# Fitting a nanobody to a Brevibacillus thioredoxin family protein

A histidine, able both to stack and to hydrogen-bond, sits on a strand of this thioredoxin family protein from Brevibacillus, amid hydrophobic and charged side chains. A nanobody is mutated against this surface, and each mutant is compared with the running best, initially the starting design. All structures and binding outcomes here are computed predictions, and none comes from an assay.

Target sequence: MPDEQEKNTLMVFTNDMCGTCKHVITELDHVKRHYTDLRIIVVSSPIYYEEGLQVPDGVHLIRSDELMNTYLIHSVPTAMLIDREGIILATQSVSSYENIMDMIGLSAEKVS

Starting nanobody: EVQLVESGGGLVQAGGSLRLSCVASGIIIRDALIAWYRQPPGNERDWVATIVNRLIWYADSVKGRFTVSRDNAKNTLYLQMNSLEPEDTATYYCWDFDNKIWGQGTLVTVSS

Numbering is sequential along each chain and follows no antibody scheme.

## Mutant 1

Three nanobody residues change: aspartate 31 to arginine and leucine 33 to alanine in CDR1, and threonine 50 to serine in CDR2. Asp31 hydrogen-bonds through its backbone to the target's Arg39, Leu33 rests against Arg39 and Ile41, and Thr50 hydrogen-bonds to His60.

Predicted binding is weaker, with no reliable pose. The smaller side chains may leave gaps, and the arginine may be repelled by the target's Arg39.

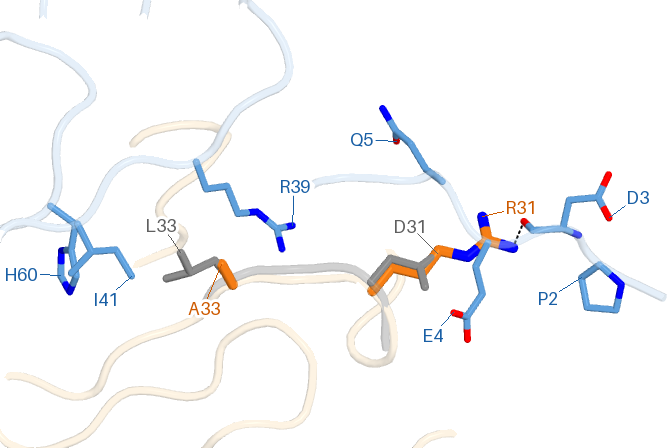
Aspartate 31 to arginine and leucine 33 to alanine near target Arg39, Ile41 and His60, with old side chains gray, new ones orange and target residues blue. Each close-up shows one of several predicted models, with close polar atoms joined by dashes; a bond that most other predictions lack is treated as absent in the text.

## Mutant 2

The mutations are tyrosine 58 to serine in CDR2 and phenylalanine 97 to leucine in CDR3. Tyr58 grazes the target's Ser64, while Phe97 lies against Arg39, Gly58, Val59 and His60.

Predicted binding is much weaker, and the placement is uncertain. Two aromatic rings go together, so neither loss can be singled out.

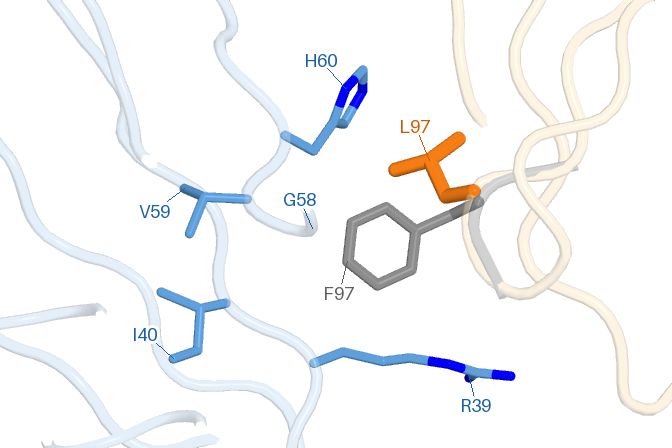
Phenylalanine 97 to leucine, overlaid on the earlier pose beside target Arg39, Val59 and His60.

## Mutant 3

This mutant combines alanine 32 to threonine in CDR1 with leucine 55 to aspartate in CDR2. Ala32 brushes the target's Arg39, and Leu55 sits against Ile82 and Gly86.

The result is far weaker predicted binding, without a settled pose. A carboxylate probably suits neither the target's hydrophobic Ile82 nor its nearby acidic Glu85.

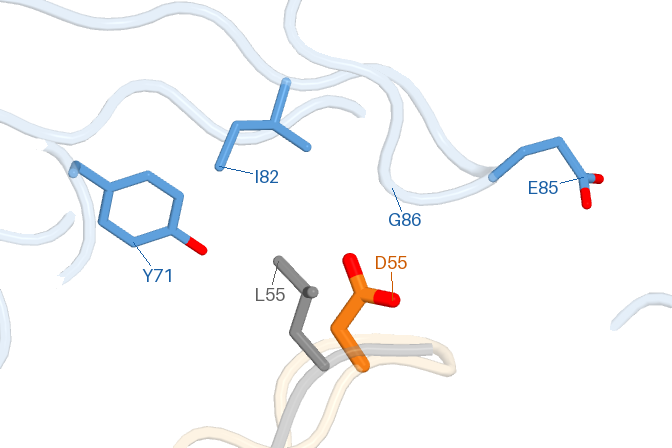
Leucine 55 to aspartate near target Ile82, Glu85 and Gly86.

## Mutant 4

Alanine 35 to serine in CDR1 joins threonine 50 to tyrosine and, in CDR3, aspartate 98 to threonine. Ala35 skims the target's His60, Thr50 hydrogen-bonds to it, and Asp98 forms salt bridges with Lys7 and Arg39.

Predicted binding weakens, and no dependable pose emerges. Threonine cannot replace the salt bridges, and tyrosine may crowd the histidine.

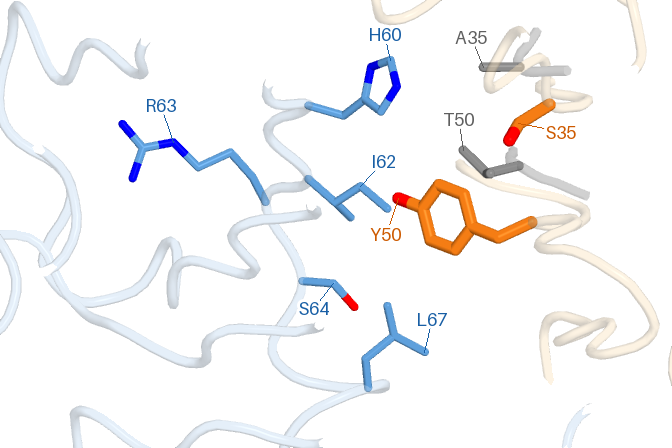
Threonine 50 to tyrosine and alanine 35 to serine near target His60 and Ile62.

## Mutant 5

CDR2 takes threonine 50 to lysine and tyrosine 58 to asparagine. The threonine hydrogen-bonds to the target's His60, and the tyrosine only grazes Ser64.

Binding is predicted to be much weaker, with the docking unresolved. A long, charged lysine may fit poorly where a short hydroxyl meets the histidine.

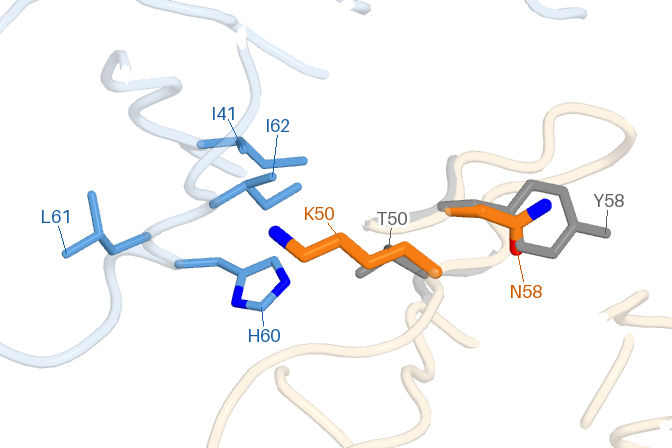
Threonine 50 to lysine and tyrosine 58 to asparagine, overlaid on the earlier pose near target His60 and Ile62.

## Mutant 6

Threonine 50 to isoleucine and asparagine 53 to leucine, both in CDR2, accompany phenylalanine 97 to leucine. Thr50 bonds to the target's His60, Asn53 bonds to the Asp83 backbone and leans on Arg84, and Phe97 covers Arg39 and Gly58 through His60.

Predicted binding falls sharply, leaving no trustworthy pose. The new side chains cannot hydrogen-bond, which may explain the drop.

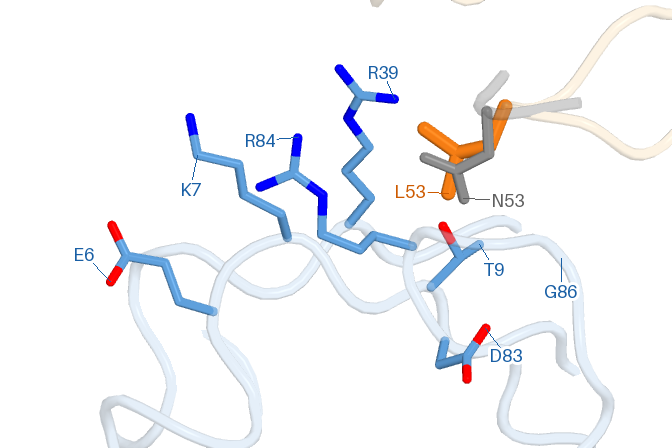
Asparagine 53 to leucine near target Arg39, Asp83 and Arg84.

## Mutant 7

The mutations are alanine 32 to histidine, phenylalanine 97 to asparagine and, also in CDR3, lysine 100 to asparagine. Ala32 and Lys100 lightly touch the target's Arg39 and Gly58, respectively, while Phe97 spans Arg39 and Gly58 through His60.

Predicted binding is stronger, and this becomes the running best. Asn97 hydrogen-bonds to the target's Gly58 backbone, His32 only brushes Arg39, and Asn100 has no lasting contact. The nanobody's Thr50 now also presses against His60, though Asn53 loses its bond to Asp83 and Trp57 its packing against Ile62. A polar residue may suit the exposed loop backbone, but the credit cannot be divided among the mutations.

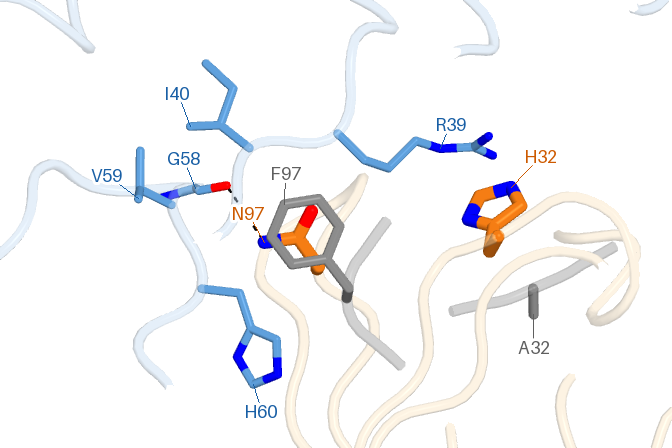
Phenylalanine 97 to asparagine and alanine 32 to histidine near target Arg39, Gly58 and His60.

## Mutant 8

CDR3 receives asparagine 97 to glycine and aspartate 98 to isoleucine. Asn97 bonds to the target's Gly58 backbone, and Asp98 pairs with Arg39.

A large drop in predicted binding follows, with no clear pose. Neither replacement can make those polar contacts, a likely cause.

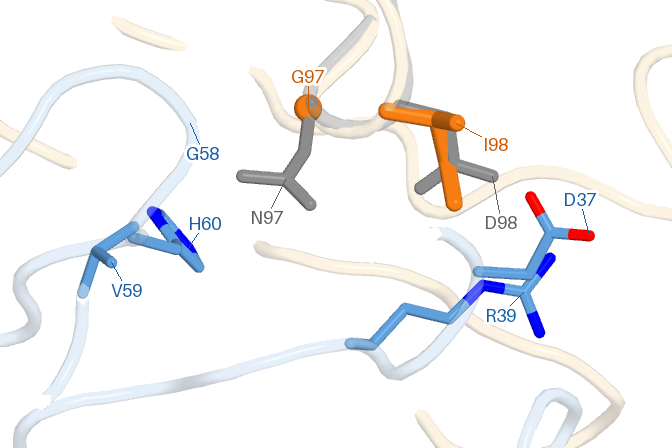
Aspartate 98 to isoleucine and asparagine 97 to glycine, overlaid on the earlier pose near target Arg39 and Gly58.

## Mutant 9

In CDR2, arginine 54 to lysine is paired with leucine 55 to phenylalanine. Arg54 forms a salt bridge with the target's Glu85, and Leu55 lies against Ile82 and Gly86.

Predicted binding is weaker. Lys54 rests on Glu85 and bonds to its backbone without a salt bridge, while Phe55 keeps leucine's partners. The nanobody's Trp57 and Asp60 lose hydrogen bonds to the target's Tyr71 and Ser64, so the larger ring may nudge the interface out of register.

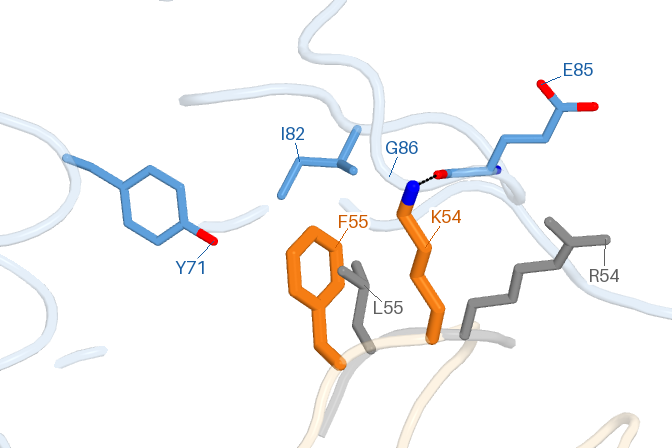
Leucine 55 to phenylalanine and arginine 54 to lysine near target Ile82, Glu85 and Gly86.

## Mutant 10

Aspartate 31 to glutamate comes with valine 52 to isoleucine and asparagine 53 to threonine in CDR2. Asp31 holds the target's Arg39 through its backbone and now pairs with Arg84. Val52 touches Arg39, and Asn53 touches Arg84.

Despite the conservative chemistry, predicted binding is far weaker and the pose is indeterminate. Side-chain length and branching may matter around these arginines.

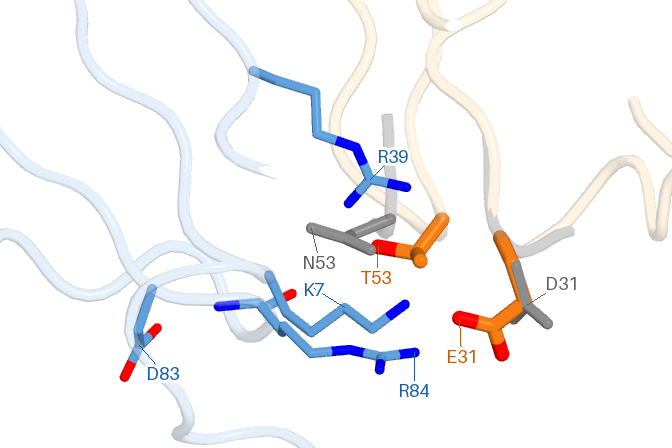
Asparagine 53 to threonine and aspartate 31 to glutamate, overlaid on the earlier pose near target Arg39 and Arg84.

## Mutant 11

The mutations are threonine 50 to histidine and arginine 54 to histidine. Thr50 bonds to and presses on the target's His60, while Arg54 pairs with Glu85.

Predicted binding drops steeply, with no reliable placement. Histidine is bulkier than threonine and usually uncharged, so it may serve neither role.

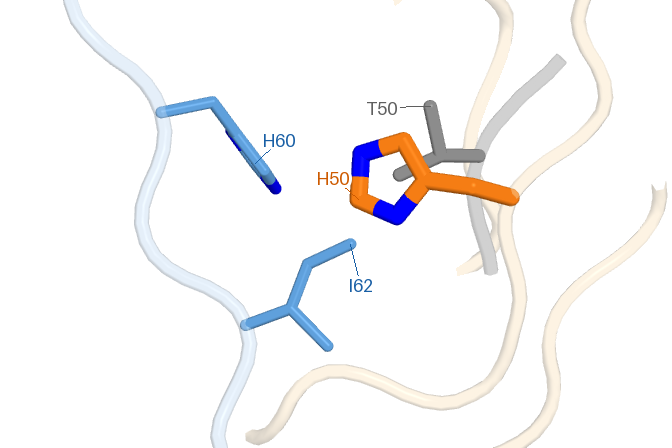
Threonine 50 to histidine beside target His60 and Ile62.

## Mutant 12

Here threonine 50 to isoleucine joins asparagine 97 to alanine. The old side chains hydrogen-bond to the target's His60 and Gly58 backbone, respectively.

Much weaker binding is predicted, and the pose shifts. Ile50 meets the target's Ile62, Ala97 touches His60, and the nanobody's Tyr37 loses its packing against that histidine. The missing hydroxyl at position 50 may have helped locate the nanobody.

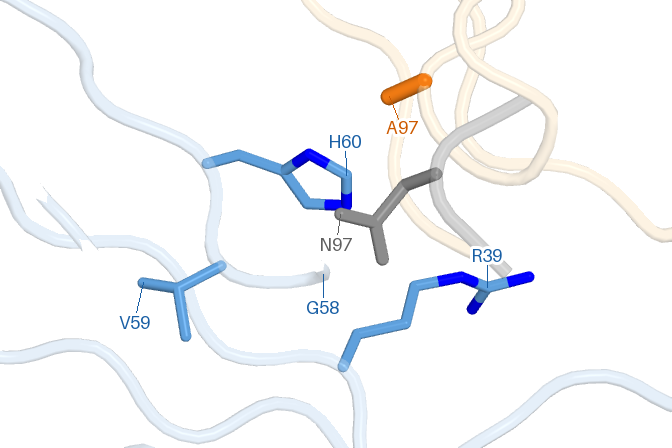
Asparagine 97 to alanine near target Gly58, Val59 and His60.

## Mutant 13

This mutant carries aspartate 31 to glutamate and asparagine 97 to proline. Asp31 engages the target's Arg39 and Arg84, and Asn97 bonds to the Gly58 backbone.

Predicted binding is far weaker, and no pose is convincing. Proline may distort CDR3, though the longer acid could also contribute.

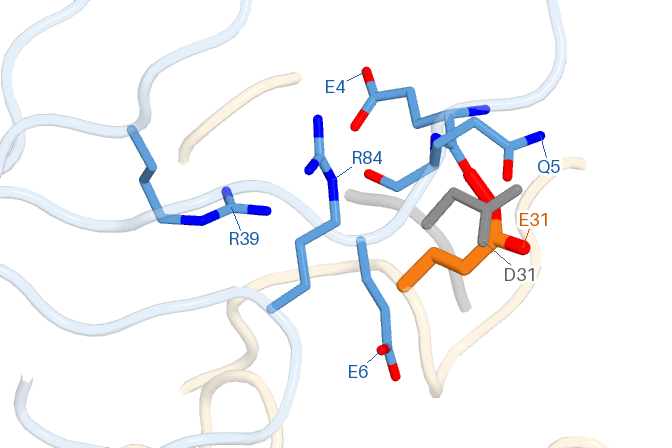
Aspartate 31 to glutamate near target Glu6, Arg39 and Arg84.

## Mutant 14

CDR2 takes arginine 54 to lysine and tryptophan 57 to leucine. Arg54 pairs with the target's Glu85, while Trp57 lies against Met11, Ile41 and Leu67 and hydrogen-bonds to Tyr71.

Predicted binding is much stronger, making this the running best. Lys54 rests on Glu85 and keeps the salt bridge, while Leu57 only skims the hydrophobic patch. The nanobody's Asp60 gains a bond to the target's Glu66 backbone, although Asn97 loses its bond to Gly58 and Leu55 its packing against Gly86.

The contacts do not readily explain so large a gain. Lys54 also appears in mutant 9, where predicted binding weakens, hinting that the smaller residue at 57 helps the surfaces settle together.

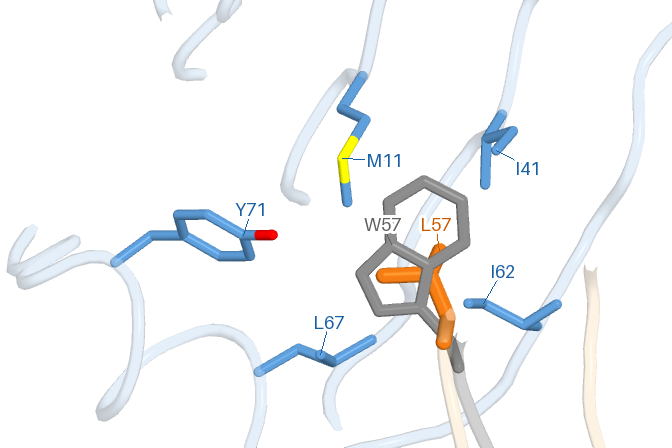
Tryptophan 57 to leucine among target Met11, Ile41, Ile62, Leu67 and Tyr71.

## Mutant 15

Lysine 54 to glutamate accompanies asparagine 97 to threonine. Lys54 pairs with the target's Glu85, and Asn97 now only brushes Gly58 through His60.

Predicted binding weakens greatly, without a dependable pose. The charge reversal probably turns attraction to Glu85 into repulsion.

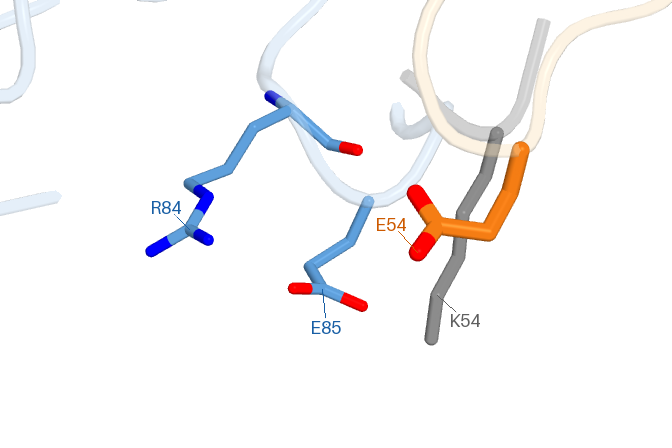
Lysine 54 to glutamate, overlaid on the earlier pose beside target Arg84 and Glu85.

## Mutant 16

The mutations are arginine 30 to glycine in CDR1 and asparagine 53 to histidine. Arg30 has no persistent target contact, while Asn53 now bonds to the target's Lys7 backbone and leans on Arg84.

Stronger predicted binding makes this the running best. His53 hydrogen-bonds to the target's Arg39 and stays against Arg84, Leu57 settles onto Met11, and Gly30 remains out of steady contact. The histidine ring may bridge the arginines well, but removing a positive charge near this basic surface could help too.

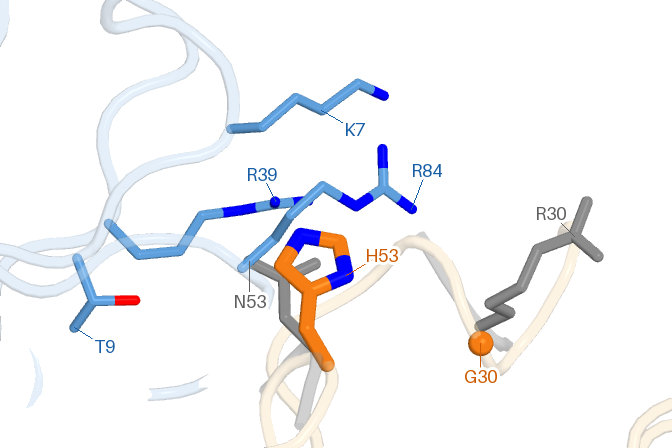
Asparagine 53 to histidine and arginine 30 to glycine near target Lys7, Arg39 and Arg84.

## Mutant 17

Alanine 35 to histidine is combined with lysine 54 to asparagine. Ala35 skims the target's His60, while Lys54 pairs with Glu85 and makes a backbone-to-backbone hydrogen bond with Arg84.

Binding is predicted to be far weaker, with the placement uncertain. Asparagine forfeits the salt bridge, and the added ring may crowd His60.

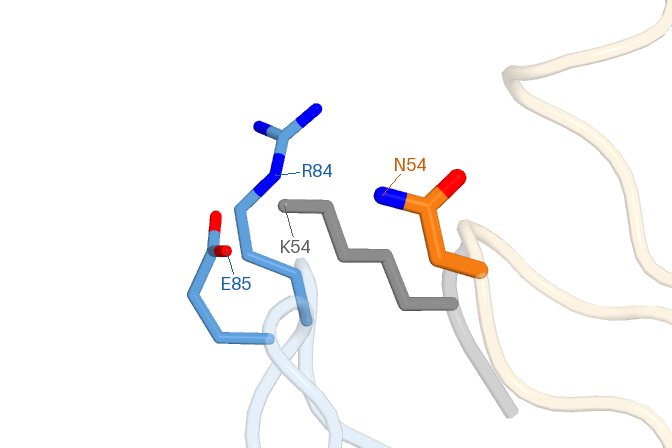
Lysine 54 to asparagine, overlaid on the earlier pose beside target Arg84 and Glu85.

## Mutant 18

CDR3 takes asparagine 97 to isoleucine and aspartate 98 to glycine. Asn97 grazes the target's Gly58 through His60, and Asp98 pairs with Arg39.

Predicted binding falls a long way, and no pose stands out. As in mutants 4 and 8, losing the acid opposite Arg39 is a plausible cause.

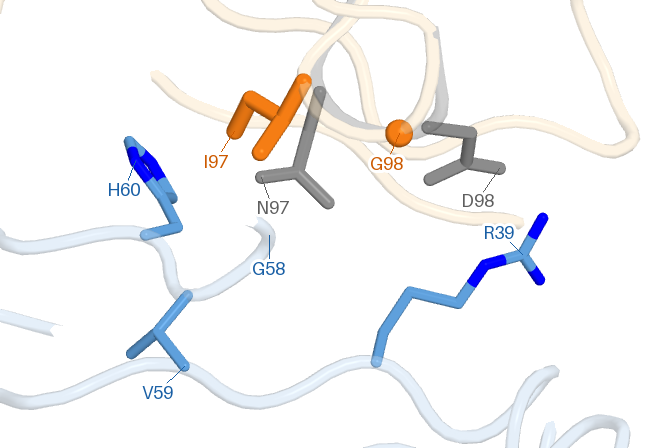
Asparagine 97 to isoleucine and aspartate 98 to glycine, overlaid on the earlier pose near target Arg39 and His60.

## Mutant 19

The mutations are aspartate 31 to alanine, alanine 35 to threonine and leucine 55 to tryptophan. Asp31 bonds through its backbone to the target's Arg39, Ala35 skims His60, and Leu55 rests on Thr9 and Ile82.

Predicted binding is much weaker, and the nanobody shifts. Trp55 reaches the target's Met11, Leu67, Tyr71, Ile82 and Ile88, and hydrogen-bonds to Tyr71. Ala31 keeps the backbone bond and touches Gln5, while Thr35 has no lasting partner. The nanobody's Thr50 and Tyr37 lose their hold on His60, suggesting that the large ring gains its contacts at the expense of the central ones.

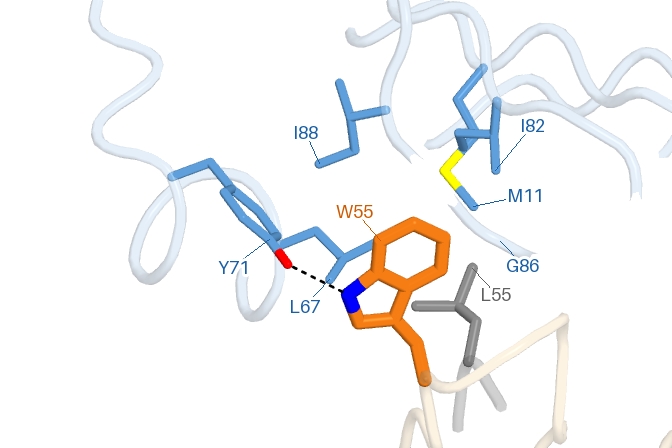
Leucine 55 to tryptophan, with the old binder overlaid on the new pose near target Met11, Leu67, Tyr71 and Ile82.

## What the predictions favor

The overall best is mutant 16, which also carries the mutations of mutants 7 and 14. Its predicted binding is much stronger than the starting design's, and its interface is modelled with confidence.

Final nanobody: EVQLVESGGGLVQAGGSLRLSCVASGIIIGDHLIAWYRQPPGNERDWVATIVHKLILYADSVKGRFTVSRDNAKNTLYLQMNSLEPEDTATYYCWDNDNNIWGQGTLVTVSS

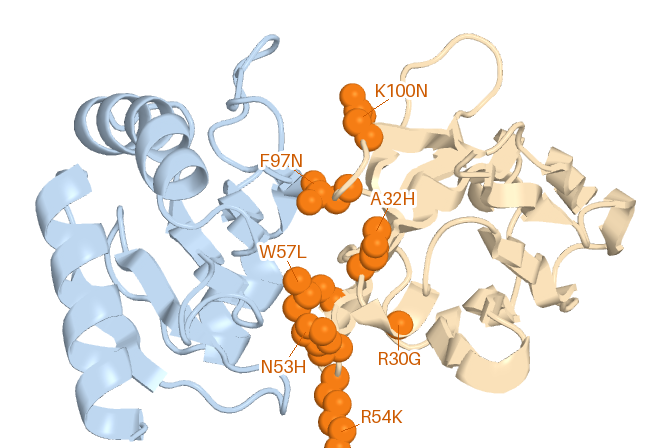
The final complex, with the target pale blue, the nanobody pale orange and side chains that differ from the start as orange spheres.

Because the mutations always come in groups, preferences at single positions are inferences. Around the target's His60, the predictions favor a hydrogen-bonding threonine at nanobody position 50, a small alanine at 35, and packing from Leu33, Tyr37 and Trp95. Every mutant that replaces Thr50 has weaker predicted binding.

The target's Arg39 is best met by an aspartate at nanobody position 98, a histidine at 53 and the backbone of Asp31, while its Glu85 favors a positive charge at 54. Asparagine is the preferred residue at 97, although its light final contacts do not explain why.

On the hydrophobic side, the predictions favor leucine at nanobody position 55, against the target's Thr9 and Ile82, and at 57, against Met11 and Leu67. Framework residues complete the interface, with Trp47 on the target's Ile62 and Asp60 bonding to Ser64 and the Asp65 backbone.

The changes to avoid are removing the charges at nanobody positions 54 and 98, putting an acid or a large ring at 55, and crowding the target's His60, even when extra contacts appear elsewhere.